Designing a minibinder against Vibrio RstA

A methionine on a helix, with a histidine beside it and arginines nearby, marked the site on the target, the Vibrio transcriptional regulatory protein RstA. All structures and binding effects described here were inferred by computation, not observed in experiments.

The target sequence was: MLDSKVSNGKTYQCQHNGVHHNDEELLLDKRTHSVVLNYLPNKKSVQLTSIQFKLLQTLTHHQDQVLSKPFLYETVLKREFTEHDRALDMHMSRMRKRLVHEGVPTDRIQTVHRQGYIFKRSDNQQKN

The 82-residue starting binder was: PDEAFDRLAAKYAPRSPALAEAFERYARRGLRGYLARVMERVDAASRSGEIEFDERMALYLLSFQPDFSPEDAARDVILEFQ

Predicted structure:
Amino acid sequence: MLDSKVSNGKTYQCQHNGVHHNDEELLLDKRTHSVVLNYLPNKKSVQLTSIQFKLLQTLTHHQDQVLSKPFLYETVLKREFTEHDRALDMHMSRMRKRLVHEGVPTDRIQTVHRQGYIFKRSDNQQKN
Amino acid sequence: PDEAFDRLAAKYAPRSPALAEAFERYARRGLRGYLARVMERVDAASRSGEIEFDERMALYLLSFQPDFSPEDAARDVILEFQ
């Protein structure tokens, strides 16, 4: 969980944009656990494992926010993080590798050393 | 359920320490039936040639929680190792 502060009003965190095509380059399909990659010159559909899909869904929902390992363990793997547990890093690495192989820029999912992972907005993204 | 678990453990646990740990962890959690259902499908896929055994499968087995169906868990392993 990122350090979200709820001070004296509405939480000002990641709002749903409510638009199924606004985020542009990655379109998640929960029905098939796949992601459509909308990069030129073509669209591609990439099948992910259930855990990889949940990781990507969680990261993209919190775009530009560092998600801690304890948060990702609780949210995706449904257990507490421990220092010797390598499952999260393994799933993240395999998901990233598969996406990069299909054309996703290497900087969209970054490791933040000793903290966790972040899904970054690409330089090519326009606002929505 | 225990018989299938014991047969699959005898076959797979010797293949790596991580697989042995996976079988032991599921047994301690009272989830013998769950892992047996997962591994029956993975074993069938291996015997048919759909996948080849890869000791890294243990990392996937150690990742699942009971809220995933054993069928979905097996599908994940098969997809990853096709």

Each design made one or two swaps in the best binder so far, called the working design, and was compared with it.

1. The binder was changed by putting valine in place of Asp76, whose contacts were unknown because the starting binder could not be placed reliably on the target. What followed for predicted binding was impairment. The variant had no dependable placement either, leaving the reason unclear.

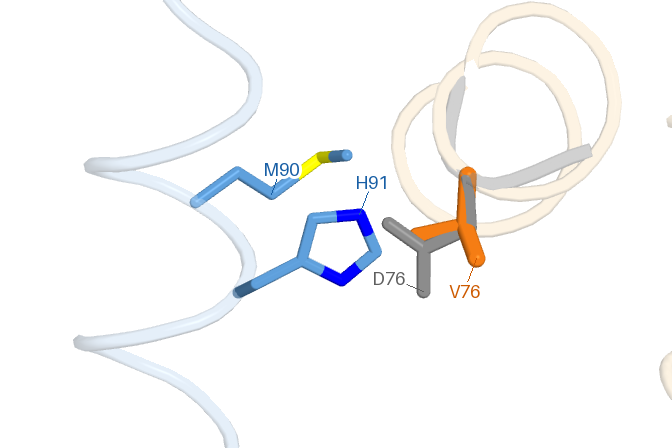
Valine in place of Asp76 is shown near target Met90 and His91, with the old binder laid onto the new pose (old side chain gray, new one orange, target residues blue). These views use one predicted model apiece and draw its polar contacts as dashes; some don't hold up in repeat predictions, and the text doesn't count them.

2. Isoleucine went in place of Glu80, on the binder's fifth helix, again with no known partners. I judged this swap a loser for predicted binding. The binder's position remained uncertain, so no contact explained the result.

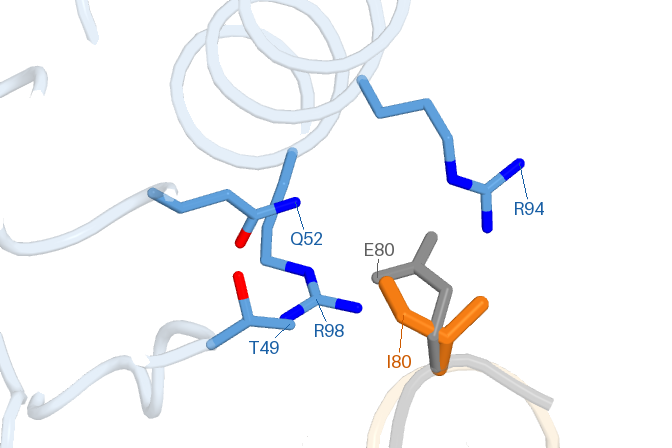
Isoleucine in place of Glu80 is shown with target Thr49, Gln52, Arg94 and Arg98.

3. Arginine in place of Glu21 and aspartate in place of Arg56 were evaluated together, with the old contacts unknown. This binder was predicted to bind far more strongly and became the working design. Asp56, on the fourth helix, formed salt bridges with target Arg86 and Arg94 and lay against Met90 and Arg94, while binder Arg21 found no lasting partner. Trading a positive charge for a negative one among arginines probably helped, although neither swap was tested alone.

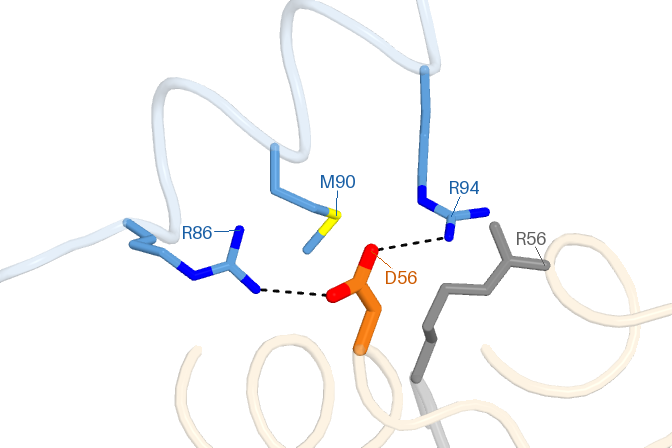
Aspartate in place of Arg56 is shown with target Arg86, Met90 and Arg94.

4. Tryptophan went in place of Phe64, a loop residue resting against target Ile51. The swap was predicted to strongly disfavor complex formation and was dropped. Tryptophan still met Ile51, but binder Tyr60 lost its hydrogen bond to target Gln52, suggesting that the larger ring disturbed the neighboring fit.

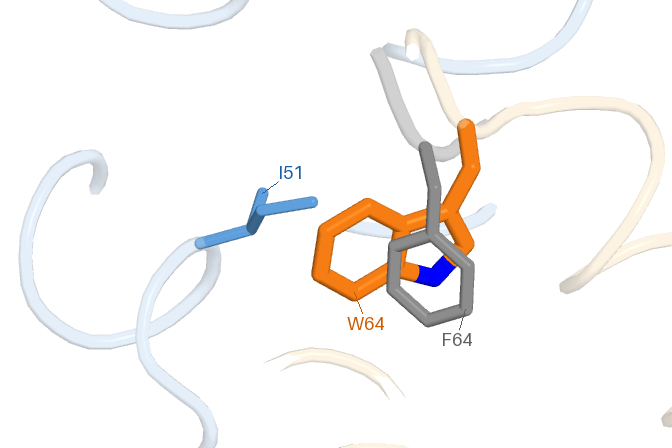
Tryptophan in place of Phe64 is shown by target Ile51, with the old binder laid onto the new pose.

5. The binder received glutamate in place of Arg15, a first-helix residue without consistent target contact. What followed for modelled binding was enhancement, and the swap was kept. Glu15 had no regular partner either. A more negative binder may have suited the arginine-rich site, since charges act over a distance.

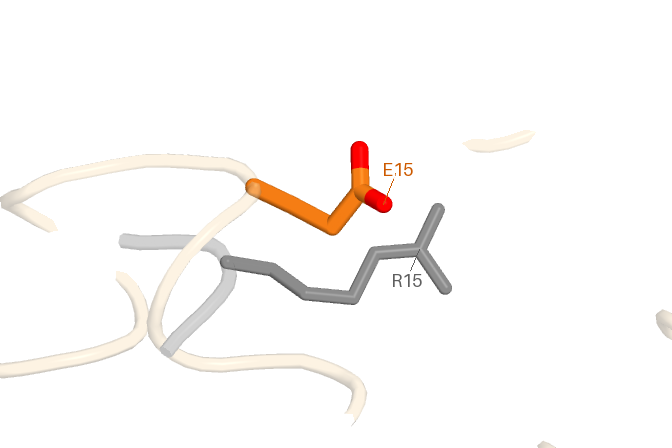
Glutamate in place of Arg15 is shown, with no target residue close enough to draw.

6. Aspartates went in place of Leu59, which nestled against target Arg86 and Met90, and Leu62, whose backbone hydrogen-bonded to target Arg79. I rated the pair a heavy loser for predicted binding. The backbone bond survived, but Asp59 only grazed target Arg86, Ala87 and Met90. Lost hydrophobic packing was a plausible cause, though either swap could have contributed.

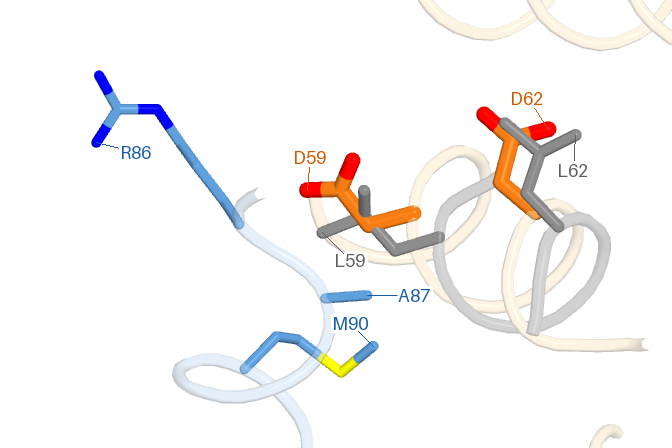
Aspartates in place of Leu59 and Leu62 are shown with target Arg86, Ala87 and Met90.

7. Serine was evaluated in place of Tyr60, which lay against target Thr49, Met90 and His91 and hydrogen-bonded to Gln52. This binder was predicted to bind more weakly than the working design. Ser60 scarcely reached Met90 and His91, and binder Arg25 now sat near the like-charged target Arg79. Serine was probably too small to cover the surface that the ring had spanned.

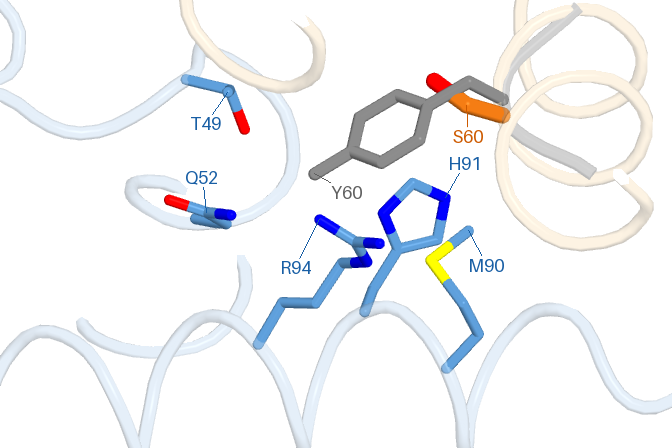
Serine in place of Tyr60 is shown with target Thr49, Gln52, Met90, His91 and Arg94.

8. Tyrosine went in place of Asp76, which in the working design touched target Thr49 and Ser50 and hydrogen-bonded to Ser50's backbone and side chain. In the model, the swap greatly disfavored complex formation. The binder could no longer be placed reliably, perhaps because a bulky ring could not reproduce the short carboxylate's hydrogen bonds.

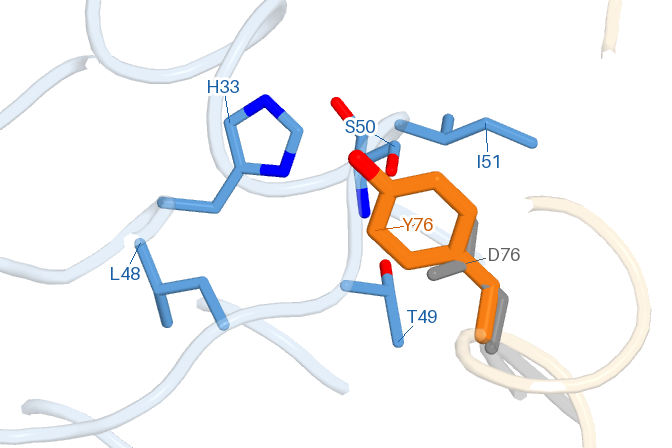
Tyrosine in place of Asp76 is shown near target Thr49, Ser50 and Ile51, with the variant laid onto the earlier pose.

9. The binder was changed by putting tryptophan in place of Phe81, which leaned on target Arg94 from the fifth helix. The predicted consequence for binding was severe impairment. Trp81 kept that contact, but binder Asp56 lost its packing against the same arginine, so the bigger ring may have crowded their arrangement.

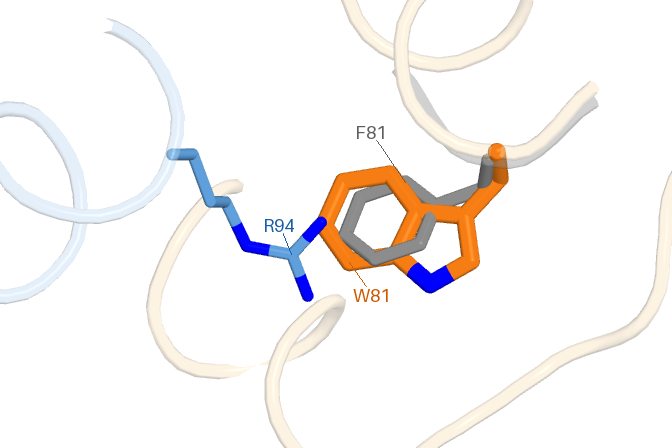
Tryptophan in place of Phe81 is shown with target Arg94.

10. Tyrosine went in place of Asp56, which at this stage pressed against target Met90 and Arg94 and formed a salt bridge with the latter. I called it a loser for predicted binding, by a wide margin. No dependable complex emerged. Since the original arginine had also left the placement uncertain, this position appeared to need a small, acidic side chain.

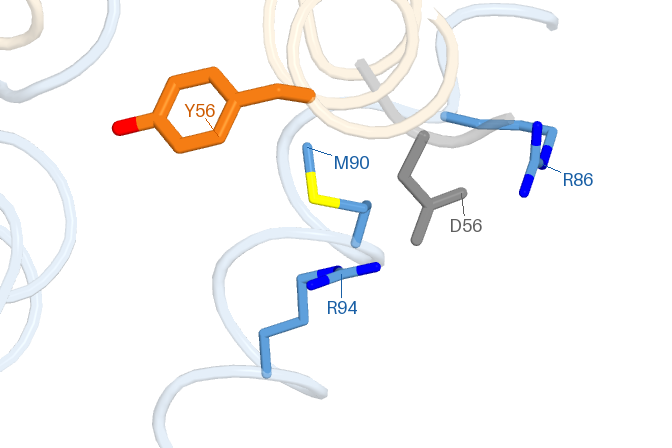
Tyrosine in place of Asp56 is shown near target Arg86, Met90 and Arg94, with the variant laid onto the earlier pose.

11. Glutamate was evaluated in place of Gln65, a loop residue that touched target Lys78 and hydrogen-bonded to the backbone of target Leu77. Computed binding was weaker than the working design's. Glu65 still met Lys78, but the hydrogen bond disappeared, probably because glutamine's amide can donate to a backbone carbonyl and a carboxylate cannot.

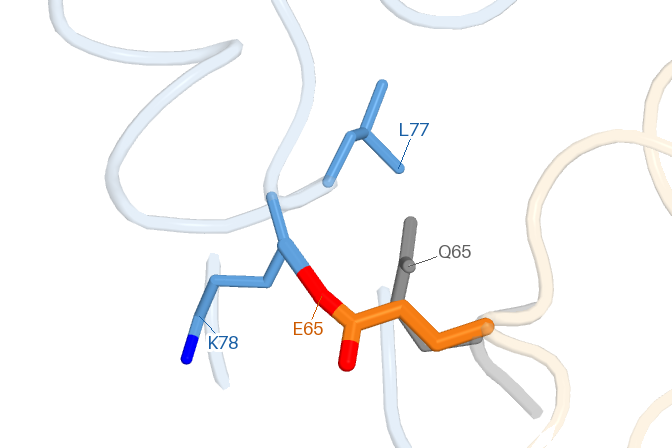
Glutamate in place of Gln65 is shown with target Leu77 and Lys78.

12. Glutamine went in place of Ser63, a fourth-helix residue that sat against target His91 and hydrogen-bonded to it. The swap was predicted to disfavor complex formation sharply. No trustworthy placement remained, possibly because the longer side chain did not fit where serine had.

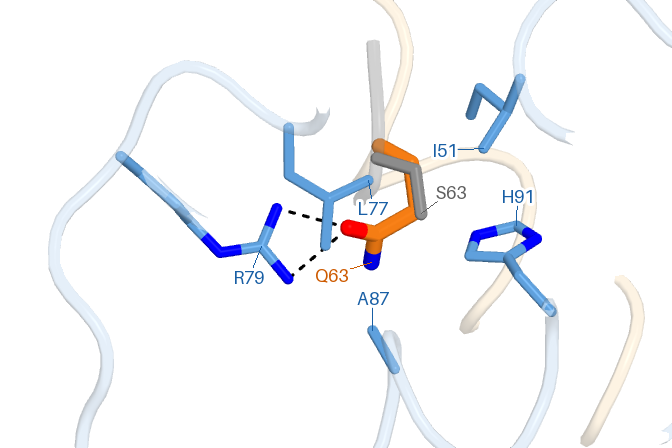
Glutamine in place of Ser63 is shown with target Ile51, Leu77, Arg79, Ala87 and His91.

13. The binder received glutamate in place of Asp54, a loop residue salt-bridged to target Arg94, and alanine in place of Leu62, whose backbone bonded to target Arg79. What followed was a large impairment of predicted binding. Both interactions persisted, so the contacts neither explained the loss nor showed which swap caused it.

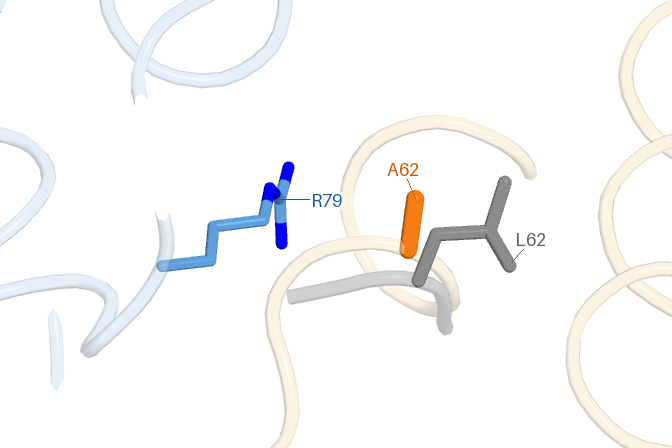
Alanine in place of Leu62 is shown with target Arg79.

14. Glutamate went in place of Ser63, the hydrogen-bond partner of target His91. I counted it a major loser for modelled binding. Glu63 formed a salt bridge with target Arg79 but approached the like-charged target Asp85. Binder Arg75 gained hydrogen bonds to target Gln47 and Leu48, and binder Leu79 met target Arg98. However, binder Leu59, Leu62 and Phe64 lost their respective contacts with target Arg86, Arg79 and Ile51. As with glutamine, extra length seemed to disrupt the fit.

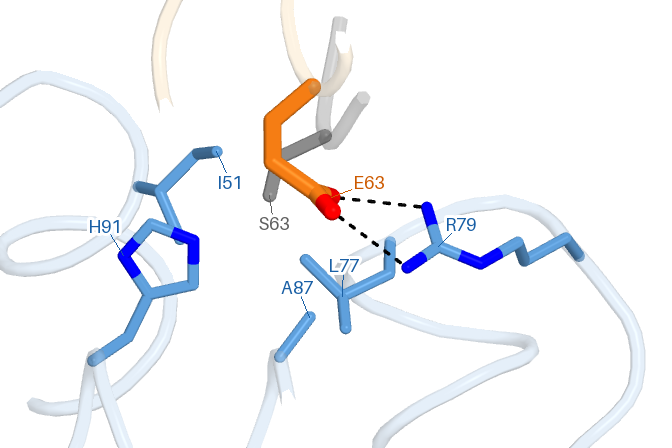
Glutamate in place of Ser63 is shown with target Ile51, Leu77, Arg79, Ala87 and His91.

15. Alanine in place of Leu59, which touched target Arg86 and Met90, was evaluated with proline in place of Asp76, which engaged target Thr49 and Ser50. This binder was expected to bind far more weakly than the working design. Its position on the target became uncertain. Alanine offered less packing surface and proline may have distorted the fifth helix, but their effects could not be separated.

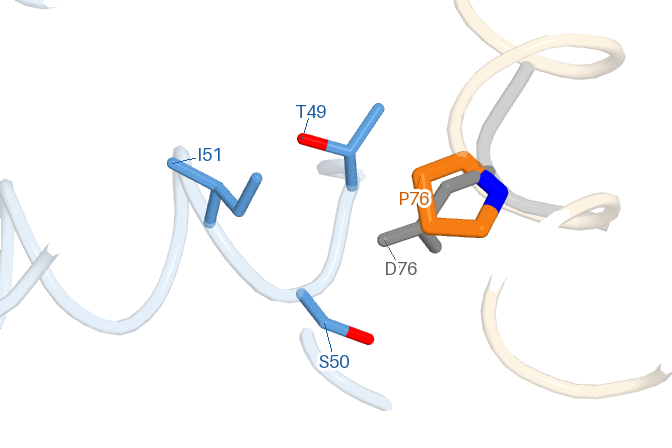
Proline in place of Asp76 is shown near target Thr49, Ser50 and Ile51, with the variant laid onto the earlier pose.

16. Glutamate went in place of Arg25, a second-helix residue with no persistent target contact. By prediction, the swap favored complex formation, and it was kept. Glu25 made no lasting contact either. Arg25 had approached target Arg79 in design 7, so reversing its charge may have eased repulsion.

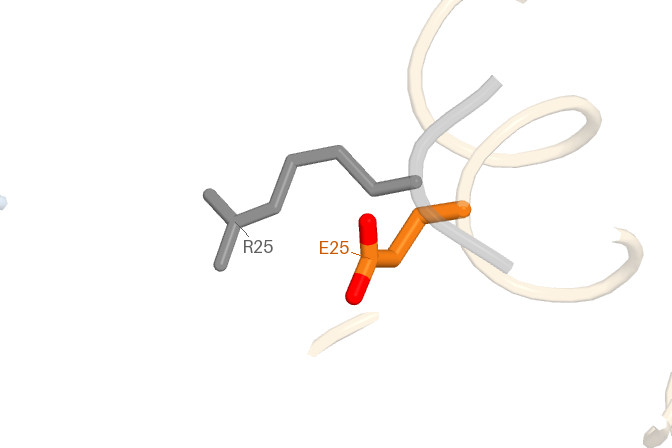
Glutamate in place of Arg25 is shown, with no target residue near enough to draw.

Design 16 was the best overall and was predicted to bind far better than the start. It carried Glu15, Arg21, Glu25 and Asp56, and its sequence was: PDEAFDRLAAKYAPESPALARAFEEYARRGLRGYLARVMERVDAASRSGEIEFDEDMALYLLSFQPDFSPEDAARDVILEFQ

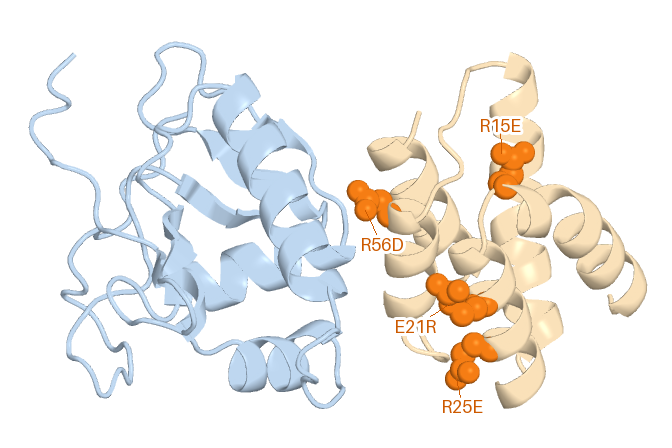
The final complex is shown with the target pale blue, the binder pale orange and the side chains changed from the start as orange spheres.

The predictions favored a hydrophobic center bordered by acids. Binder Leu59 and Tyr60 covered target Met90, and in the final model Tyr60 hydrogen-bonded to target Thr49. Binder Phe64 met target Ile51, and binder Phe81 met target Arg94. Salt bridges joined binder Glu55 to target Arg86, binder Asp56 to target Arg94, and binder Glu80 to target Arg94 and Arg98.

They also favored closely matched polar groups on the binder: a small serine at 63 for target His91, an amide donor at 65 for the backbone of target Leu77, and aspartate at 76 for target Ser50. Outside the contact surface, glutamate was preferred to arginine at binder positions 15 and 25.

The predictions argued against tryptophan at binder positions 64 or 81, longer side chains at 63, shrinking Tyr60, and giving up the acids at 56, 76 or 80. Even against this positively charged site, added negative charge was favored only where it spared existing packing and hydrogen bonds.